# Reshaping a nanobody against a bacterial DUF3224 family protein

Our target is a bacterial DUF3224 family protein.

Target sequence: MQASGTFDITLTPQQDAQPWGRQRLEKVFHGPLDGVSQGEMLAVRTATKGSAGYVALEQVTATLDGRKGMFFLQHSGLMDKGTPTLTVNVVPDSGTGELQGLKGTMTINMEGGKHAYTFSYSLP

Starting nanobody: EVQLVESGGGLVQTGDSLRLSCAASGSDLGKYETAWFRQAPGKQRELVARVNHDGITKYADFAKVRFTISRDTAKQTVYLQMSSLRPEDTAVYYCAVEEWFLWYWGQGTQVTVSS

Every structure and effect we discuss is a model's prediction, and none has been tested in an experiment.

## CDR2 and the strand around target Ile9

We begin with glutamate in place of the binder's Asp54 (numbered sequentially along the chain), which has no stable contact with the target. Predicted affinity is essentially unchanged. The longer acid finds no partner either, so we keep the starting design.

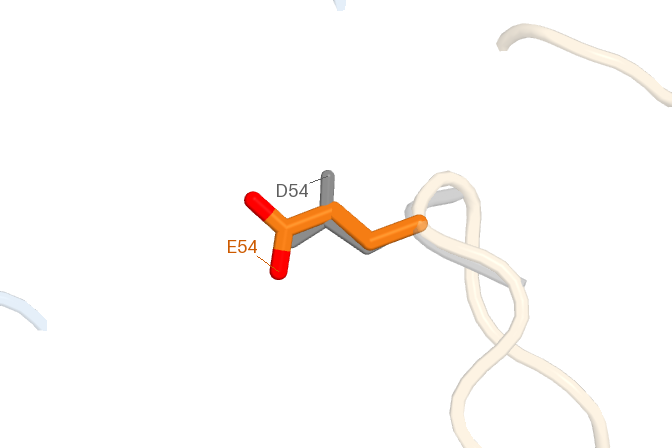
Glutamate (orange) in place of Asp54 (gray), with no target residue, blue in other close-ups, near enough to draw. Only one of the repeated predictions is pictured each time, with dashes for its possible hydrogen bonds; a bond that most other predictions lack is treated as absent in the text.

Next come tyrosine in place of His53, which packs and hydrogen-bonds at target Gly113, and asparagine in place of Leu102, which rests on target Ala43 and Arg45. The pair is predicted to be harmful. The binder can no longer be placed reliably, so we cannot tell which swap is responsible.

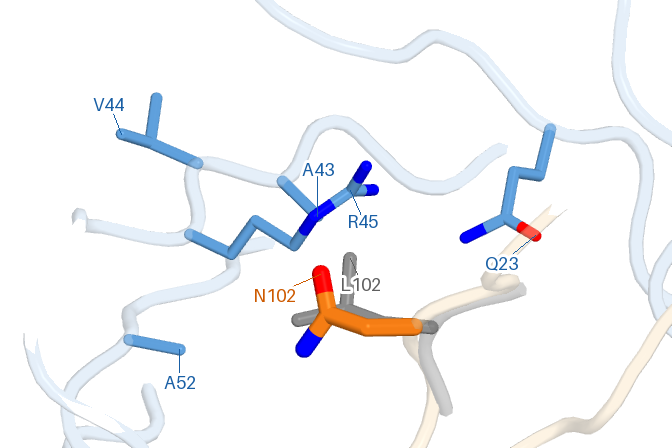
Asparagine in place of Leu102, near target Ala43 and Arg45.

Now consider lysine in place of Arg50, which hydrogen-bonds to the target's Thr10 and Ile9 backbone. Predicted affinity increases, and this becomes the best design so far. Lysine makes the same bonds, so the contacts leave the gain unexplained.

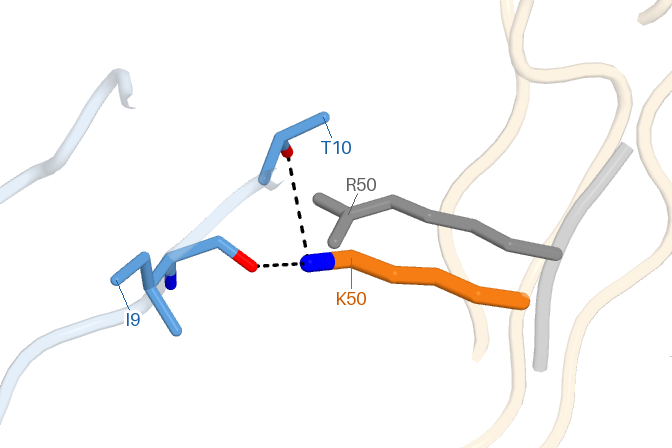
Lysine in place of Arg50, beside target Ile9 and Thr10.

## CDR3, from target Arg45 to the hydrophobic pocket

With Lys50 retained, we combine glutamate in place of the contact-free Asp54 with aspartate in place of Tyr104, which lies against target Arg45 and hydrogen-bonds to it. This candidate is predicted to be advantageous, and both swaps carry forward. Asp104 forms a salt bridge with target Arg45, Glu54 remains unengaged, and Leu102 leaves target Ala43. Since Glu54 alone made no difference earlier, position 104 is the likelier cause, perhaps as much through shedding a bulky ring as through gaining a charge.

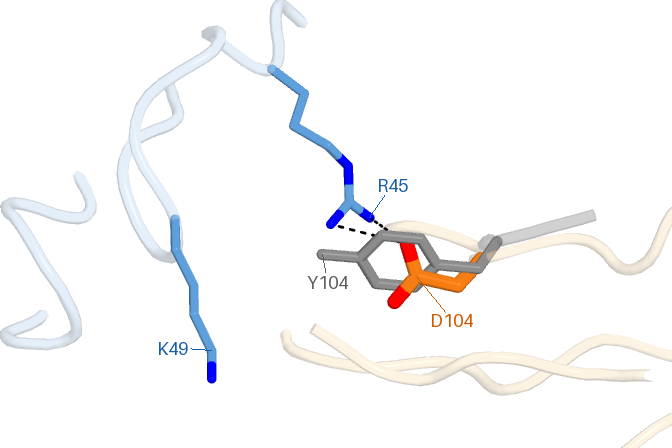
Aspartate in place of Tyr104, near target Arg45 and Lys49.

What about arginine in place of Trp100, whose ring covers target Ala52, Tyr54, Gly77, Leu78, Met79 and Pro84? The swap is predicted to be tolerated, but brings no gain and is not kept. Arginine lies along target Met79, Pro84 and Met110, where its long hydrocarbon stem may partly stand in for the ring.

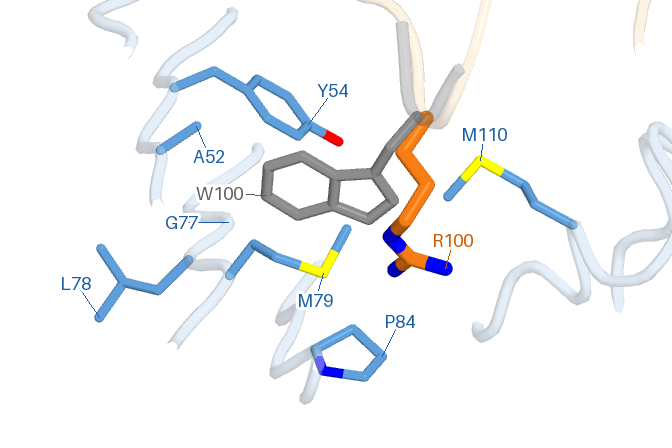
Arginine in place of Trp100, near target Tyr54, Met79 and Pro84.

The binder's Phe101 fills a target pocket of Phe7, Ile9, Leu11, Met41, Tyr54, Ile108 and Met110, while its backbone bonds to target Gln23. We try tyrosine in place of Phe101 with tryptophan in place of Asp104, the partner of target Arg45. Predicted affinity decreases sharply. Tyr101 loses target Leu11 and Gln23, Trp104 meets Arg45 without a salt bridge, and the binder's Phe37 and Lys50 lose their holds on target Pro13 and Ile9. Together, the larger side chains may unseat the binder.

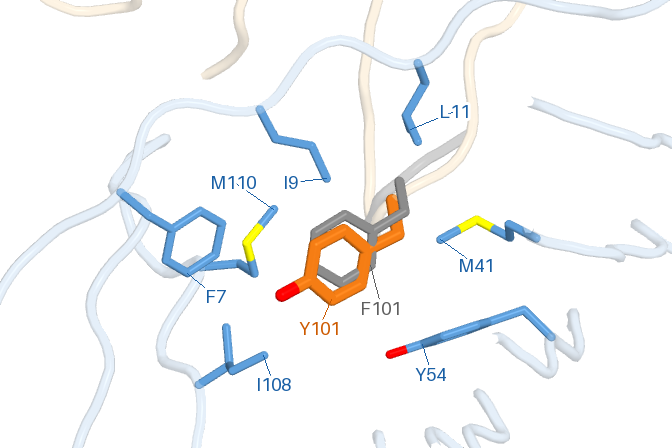
Tyrosine in place of Phe101, among target Phe7, Leu11 and Met41.

Now take methionine in place of Leu102 and alanine in place of Asp104, where both old residues contact target Arg45. The pair is predicted to be harmless, and the best design so far stands. Met102 also reaches target Ala43 and Ala52, and Trp103 gains a backbone bond to target Arg45. These contacts may offset the salt bridge, lost because alanine only grazes the arginine.

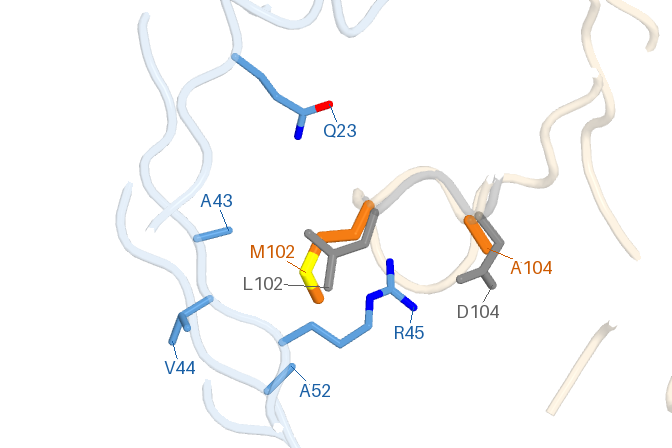
Methionine in place of Leu102 and alanine in place of Asp104, near target Ala43, Arg45 and Ala52.

## CDR1 and the loop around target Gly113

The binder's Lys31 bonds backbone to backbone with target Gly113. This candidate has proline in place of Lys31 and threonine in place of the salt-bridging Asp104. Predicted affinity holds steady, and neither swap is kept. Proline preserves the backbone bond and touches target Gly112. Threonine hardly reaches target Arg45, but Trp103 again bonds to it, suggesting that the salt bridge is replaceable.

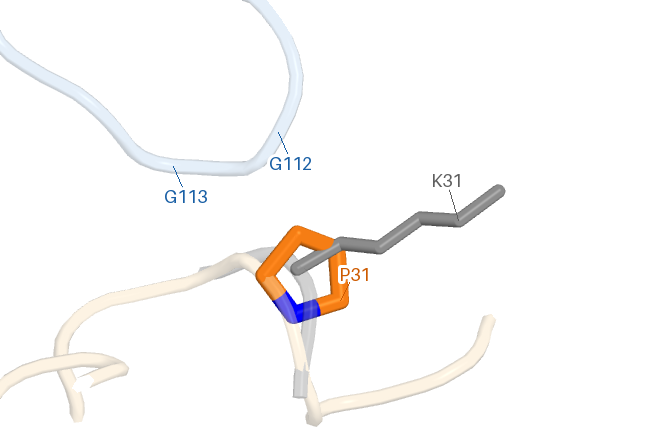
Proline in place of Lys31, beside target Gly112 and Gly113.

At that same backbone contact, we try tyrosine in place of Lys31. It is predicted to be tolerated, with no advantage, so lysine stays. Tyrosine adds packing and a hydrogen bond at target Gly112 while keeping the Gly113 bond. This position probably works mainly through its backbone.

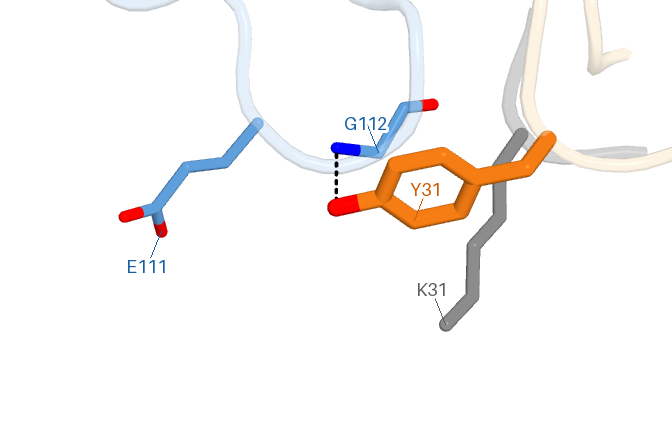
Tyrosine in place of Lys31, near target Glu111 and Gly112.

## The hydrophobic pocket and its rim

Here we pair alanine in place of Glu33, which just brushes target Ile9, with leucine in place of the pocket-filling Phe101. The combination is predicted to be severely damaging. Ala33 has no lasting contact, Leu101 misses target Phe7, Ile9 and Ile108, and Lys50 loses its bond to target Thr10. An underfilled pocket is plausible, although we cannot separate the two swaps.

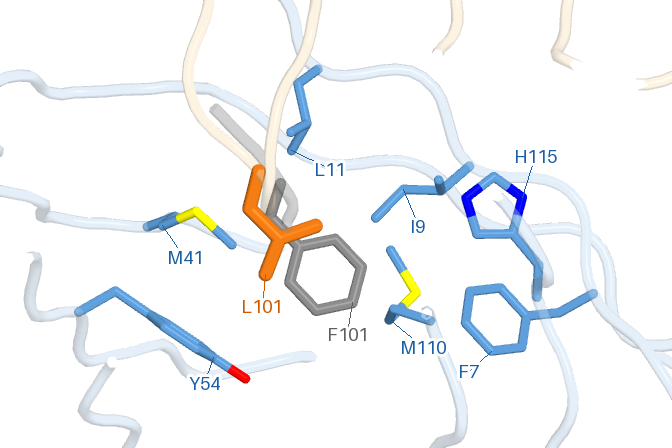
Leucine in place of Phe101, among target Phe7, Ile9, Leu11 and Met41.

What happens with only tyrosine in place of Phe101 in that pocket? Predicted affinity decreases. The ring loses target Phe7 and Ile108, and the binder's Lys31 and His53 lose their bonds to target Gly113. The added hydroxyl is probably costly to bury among nonpolar side chains.

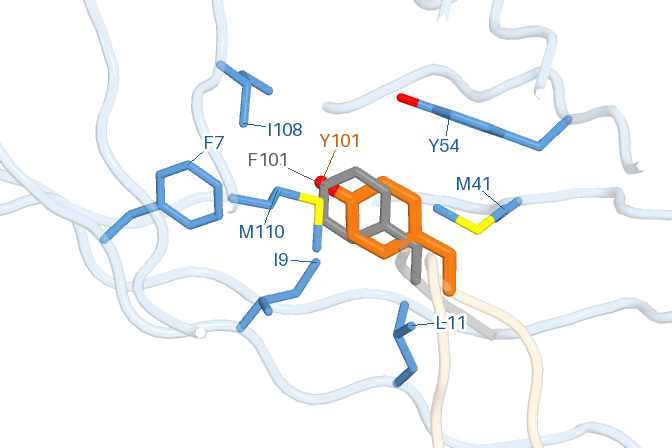
Tyrosine in place of Phe101, near target Phe7, Tyr54 and Ile108.

Next we change both rings: tyrosine in place of Trp100, on the patch around target Met79, and tryptophan in place of Phe101, in the pocket. Predicted affinity stays about level, and the pair is not adopted. Trp101 takes over much of the old Trp100 surface, including target Ala52, Gly77 and Leu78, while Tyr100 meets target Arg45, Gly50 and Met79. This rearrangement, with a new salt bridge from binder Glu99 to target Lys49, may compensate for lost pocket contacts.

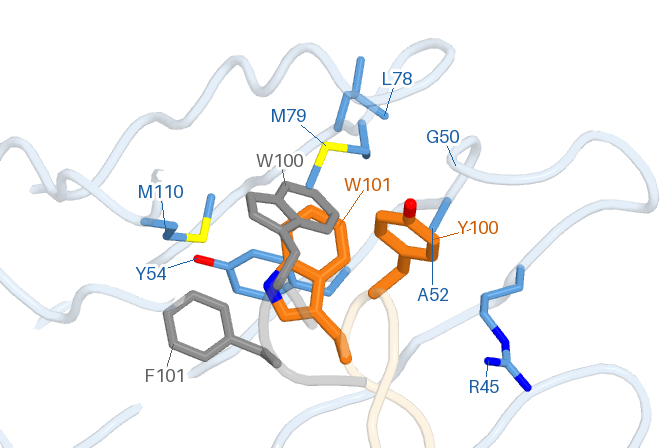
Tyrosine in place of Trp100 and tryptophan in place of Phe101, near target Arg45, Tyr54 and Met79.

Another candidate puts leucine in place of Glu98, which skims target Leu11, Met110 and His115, and tyrosine in place of Phe101 in the pocket. Together they are predicted to be harmful. Leu98 settles against target Leu11, but Tyr101 again misses target Phe7 and Ile108. The extra packing apparently cannot make up for the hydroxyl.

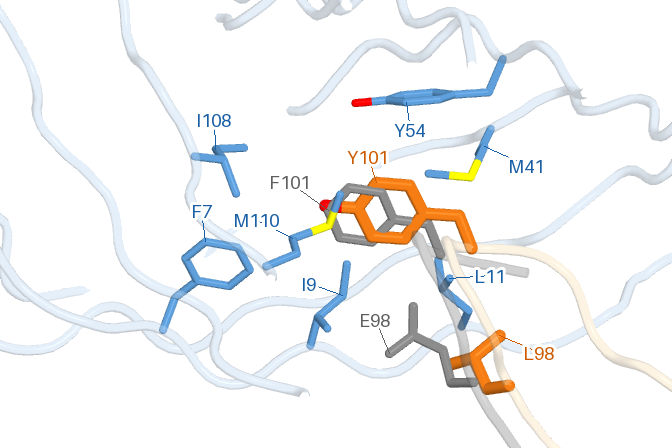
Leucine in place of Glu98 and tyrosine in place of Phe101, near target Phe7, Leu11 and Met110.

## Between the target's Ile9 strand and Gly113 loop

We turn to lysine in place of Glu33, at its faint contact with target Ile9. Predicted affinity decreases steeply. No dependable bound structure emerges, so we can only speculate that a long, positive side chain fits poorly where the binder's Lys50 already approaches the strand.

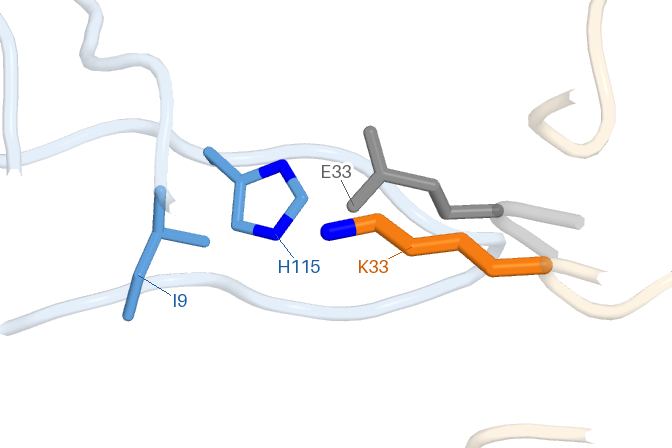
Lysine in place of Glu33, near target Ile9 and His115.

Then comes tryptophan in place of His53, which lies against target Gly112, Gly113 and Lys114 and bonds to the Gly113 backbone. This swap is predicted to be harmless, though it is not carried forward. Tryptophan keeps only the packing with Gly113 and Lys114, so the hydrogen bond seems dispensable.

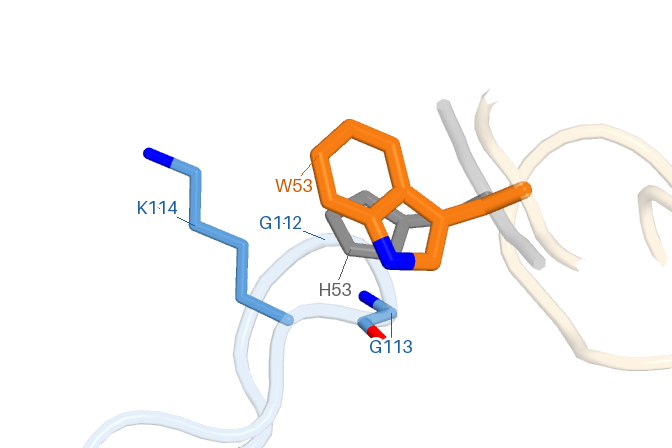
Tryptophan in place of His53, beside target Gly112, Gly113 and Lys114.

Consider arginine in place of Lys50, which bonds to target Ile9 and Thr10, alongside tyrosine in place of Trp100 on the target's Met79 patch. Predicted affinity decreases. Arg50 holds only Ile9, and Tyr100 covers just target Met79 and Met110. That agrees with the earlier preference for lysine, though the smaller ring may contribute.

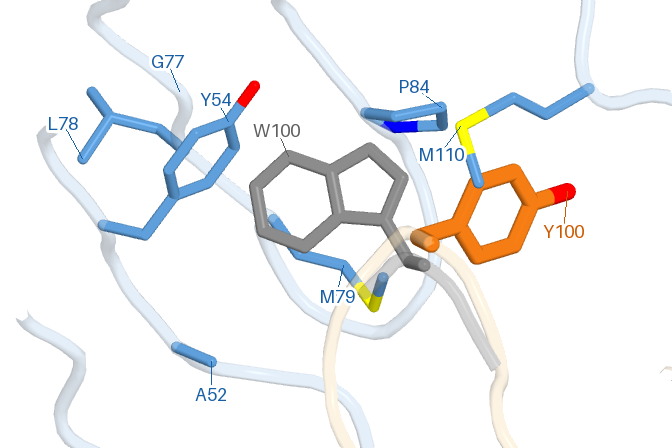
Tyrosine in place of Trp100, near target Tyr54, Met79 and Met110.

Now we put glutamine in place of Glu33, the acid that grazes target Ile9. Predicted affinity increases greatly, and we keep the swap. Gln33 hydrogen-bonds to the Ile9 backbone, probably because an amide can donate a hydrogen bond where a carboxylate cannot. The binder's Tyr32 now meets target Gly112 and Gly113, and its Gln44 meets target Gln15. Meanwhile, Lys31 and His53 give up their bonds to target Gly113, and Lys50 its bond to target Thr10.

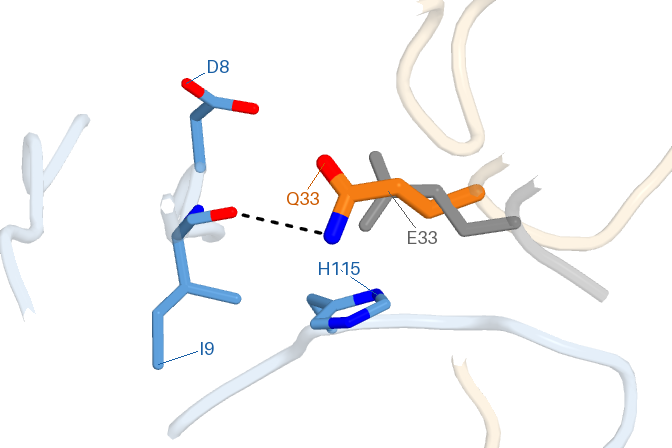
Glutamine in place of Glu33, near target Asp8, Ile9 and His115.

## The whole interface

That candidate is our best overall, carrying Gln33, Lys50, Glu54 and Asp104. Its interface is modelled with confidence, and its predicted affinity is far above that of the starting design.

Final nanobody: EVQLVESGGGLVQTGDSLRLSCAASGSDLGKYQTAWFRQAPGKQRELVAKVNHEGITKYADFAKVRFTISRDTAKQTVYLQMSSLRPEDTAVYYCAVEEWFLWDWGQGTQVTVSS

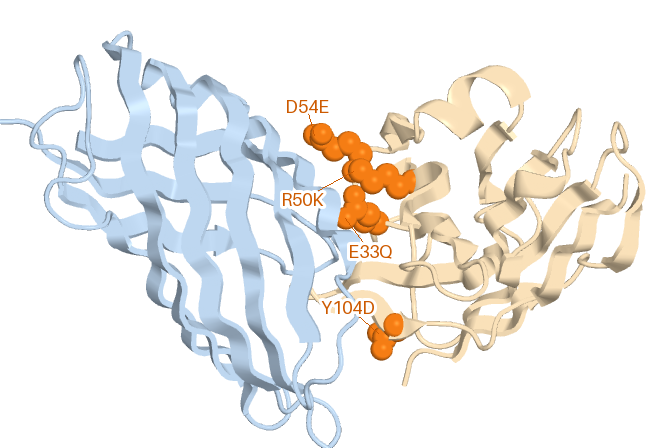
The final complex, with the target pale blue, the binder pale orange and the changed side chains as orange spheres.

So what does this target want? The predictions favor a hydrophobic center, with the binder's Phe101 in the pocket and Trp100 on the neighboring patch, where arginine is also tolerated. Along the target's Ile9 strand, they favor a neutral amide at binder position 33 and lysine at 50, which in the final model forms a salt bridge with target Asp8. The binder's Trp103 holds target Leu11, and its Phe37 and Trp105 meet target Pro13, though none of these is varied here.

Opposite target Arg45, the predictions favor a small residue at binder position 104, with the charge apparently optional. Binder positions 31 and 54 look permissive, and 53 accepts tryptophan. The swaps to avoid are lysine at 33 and tyrosine at 101. Leucine at 101 and bulky rings at 104 also look unfavorable, although that evidence comes only from paired swaps.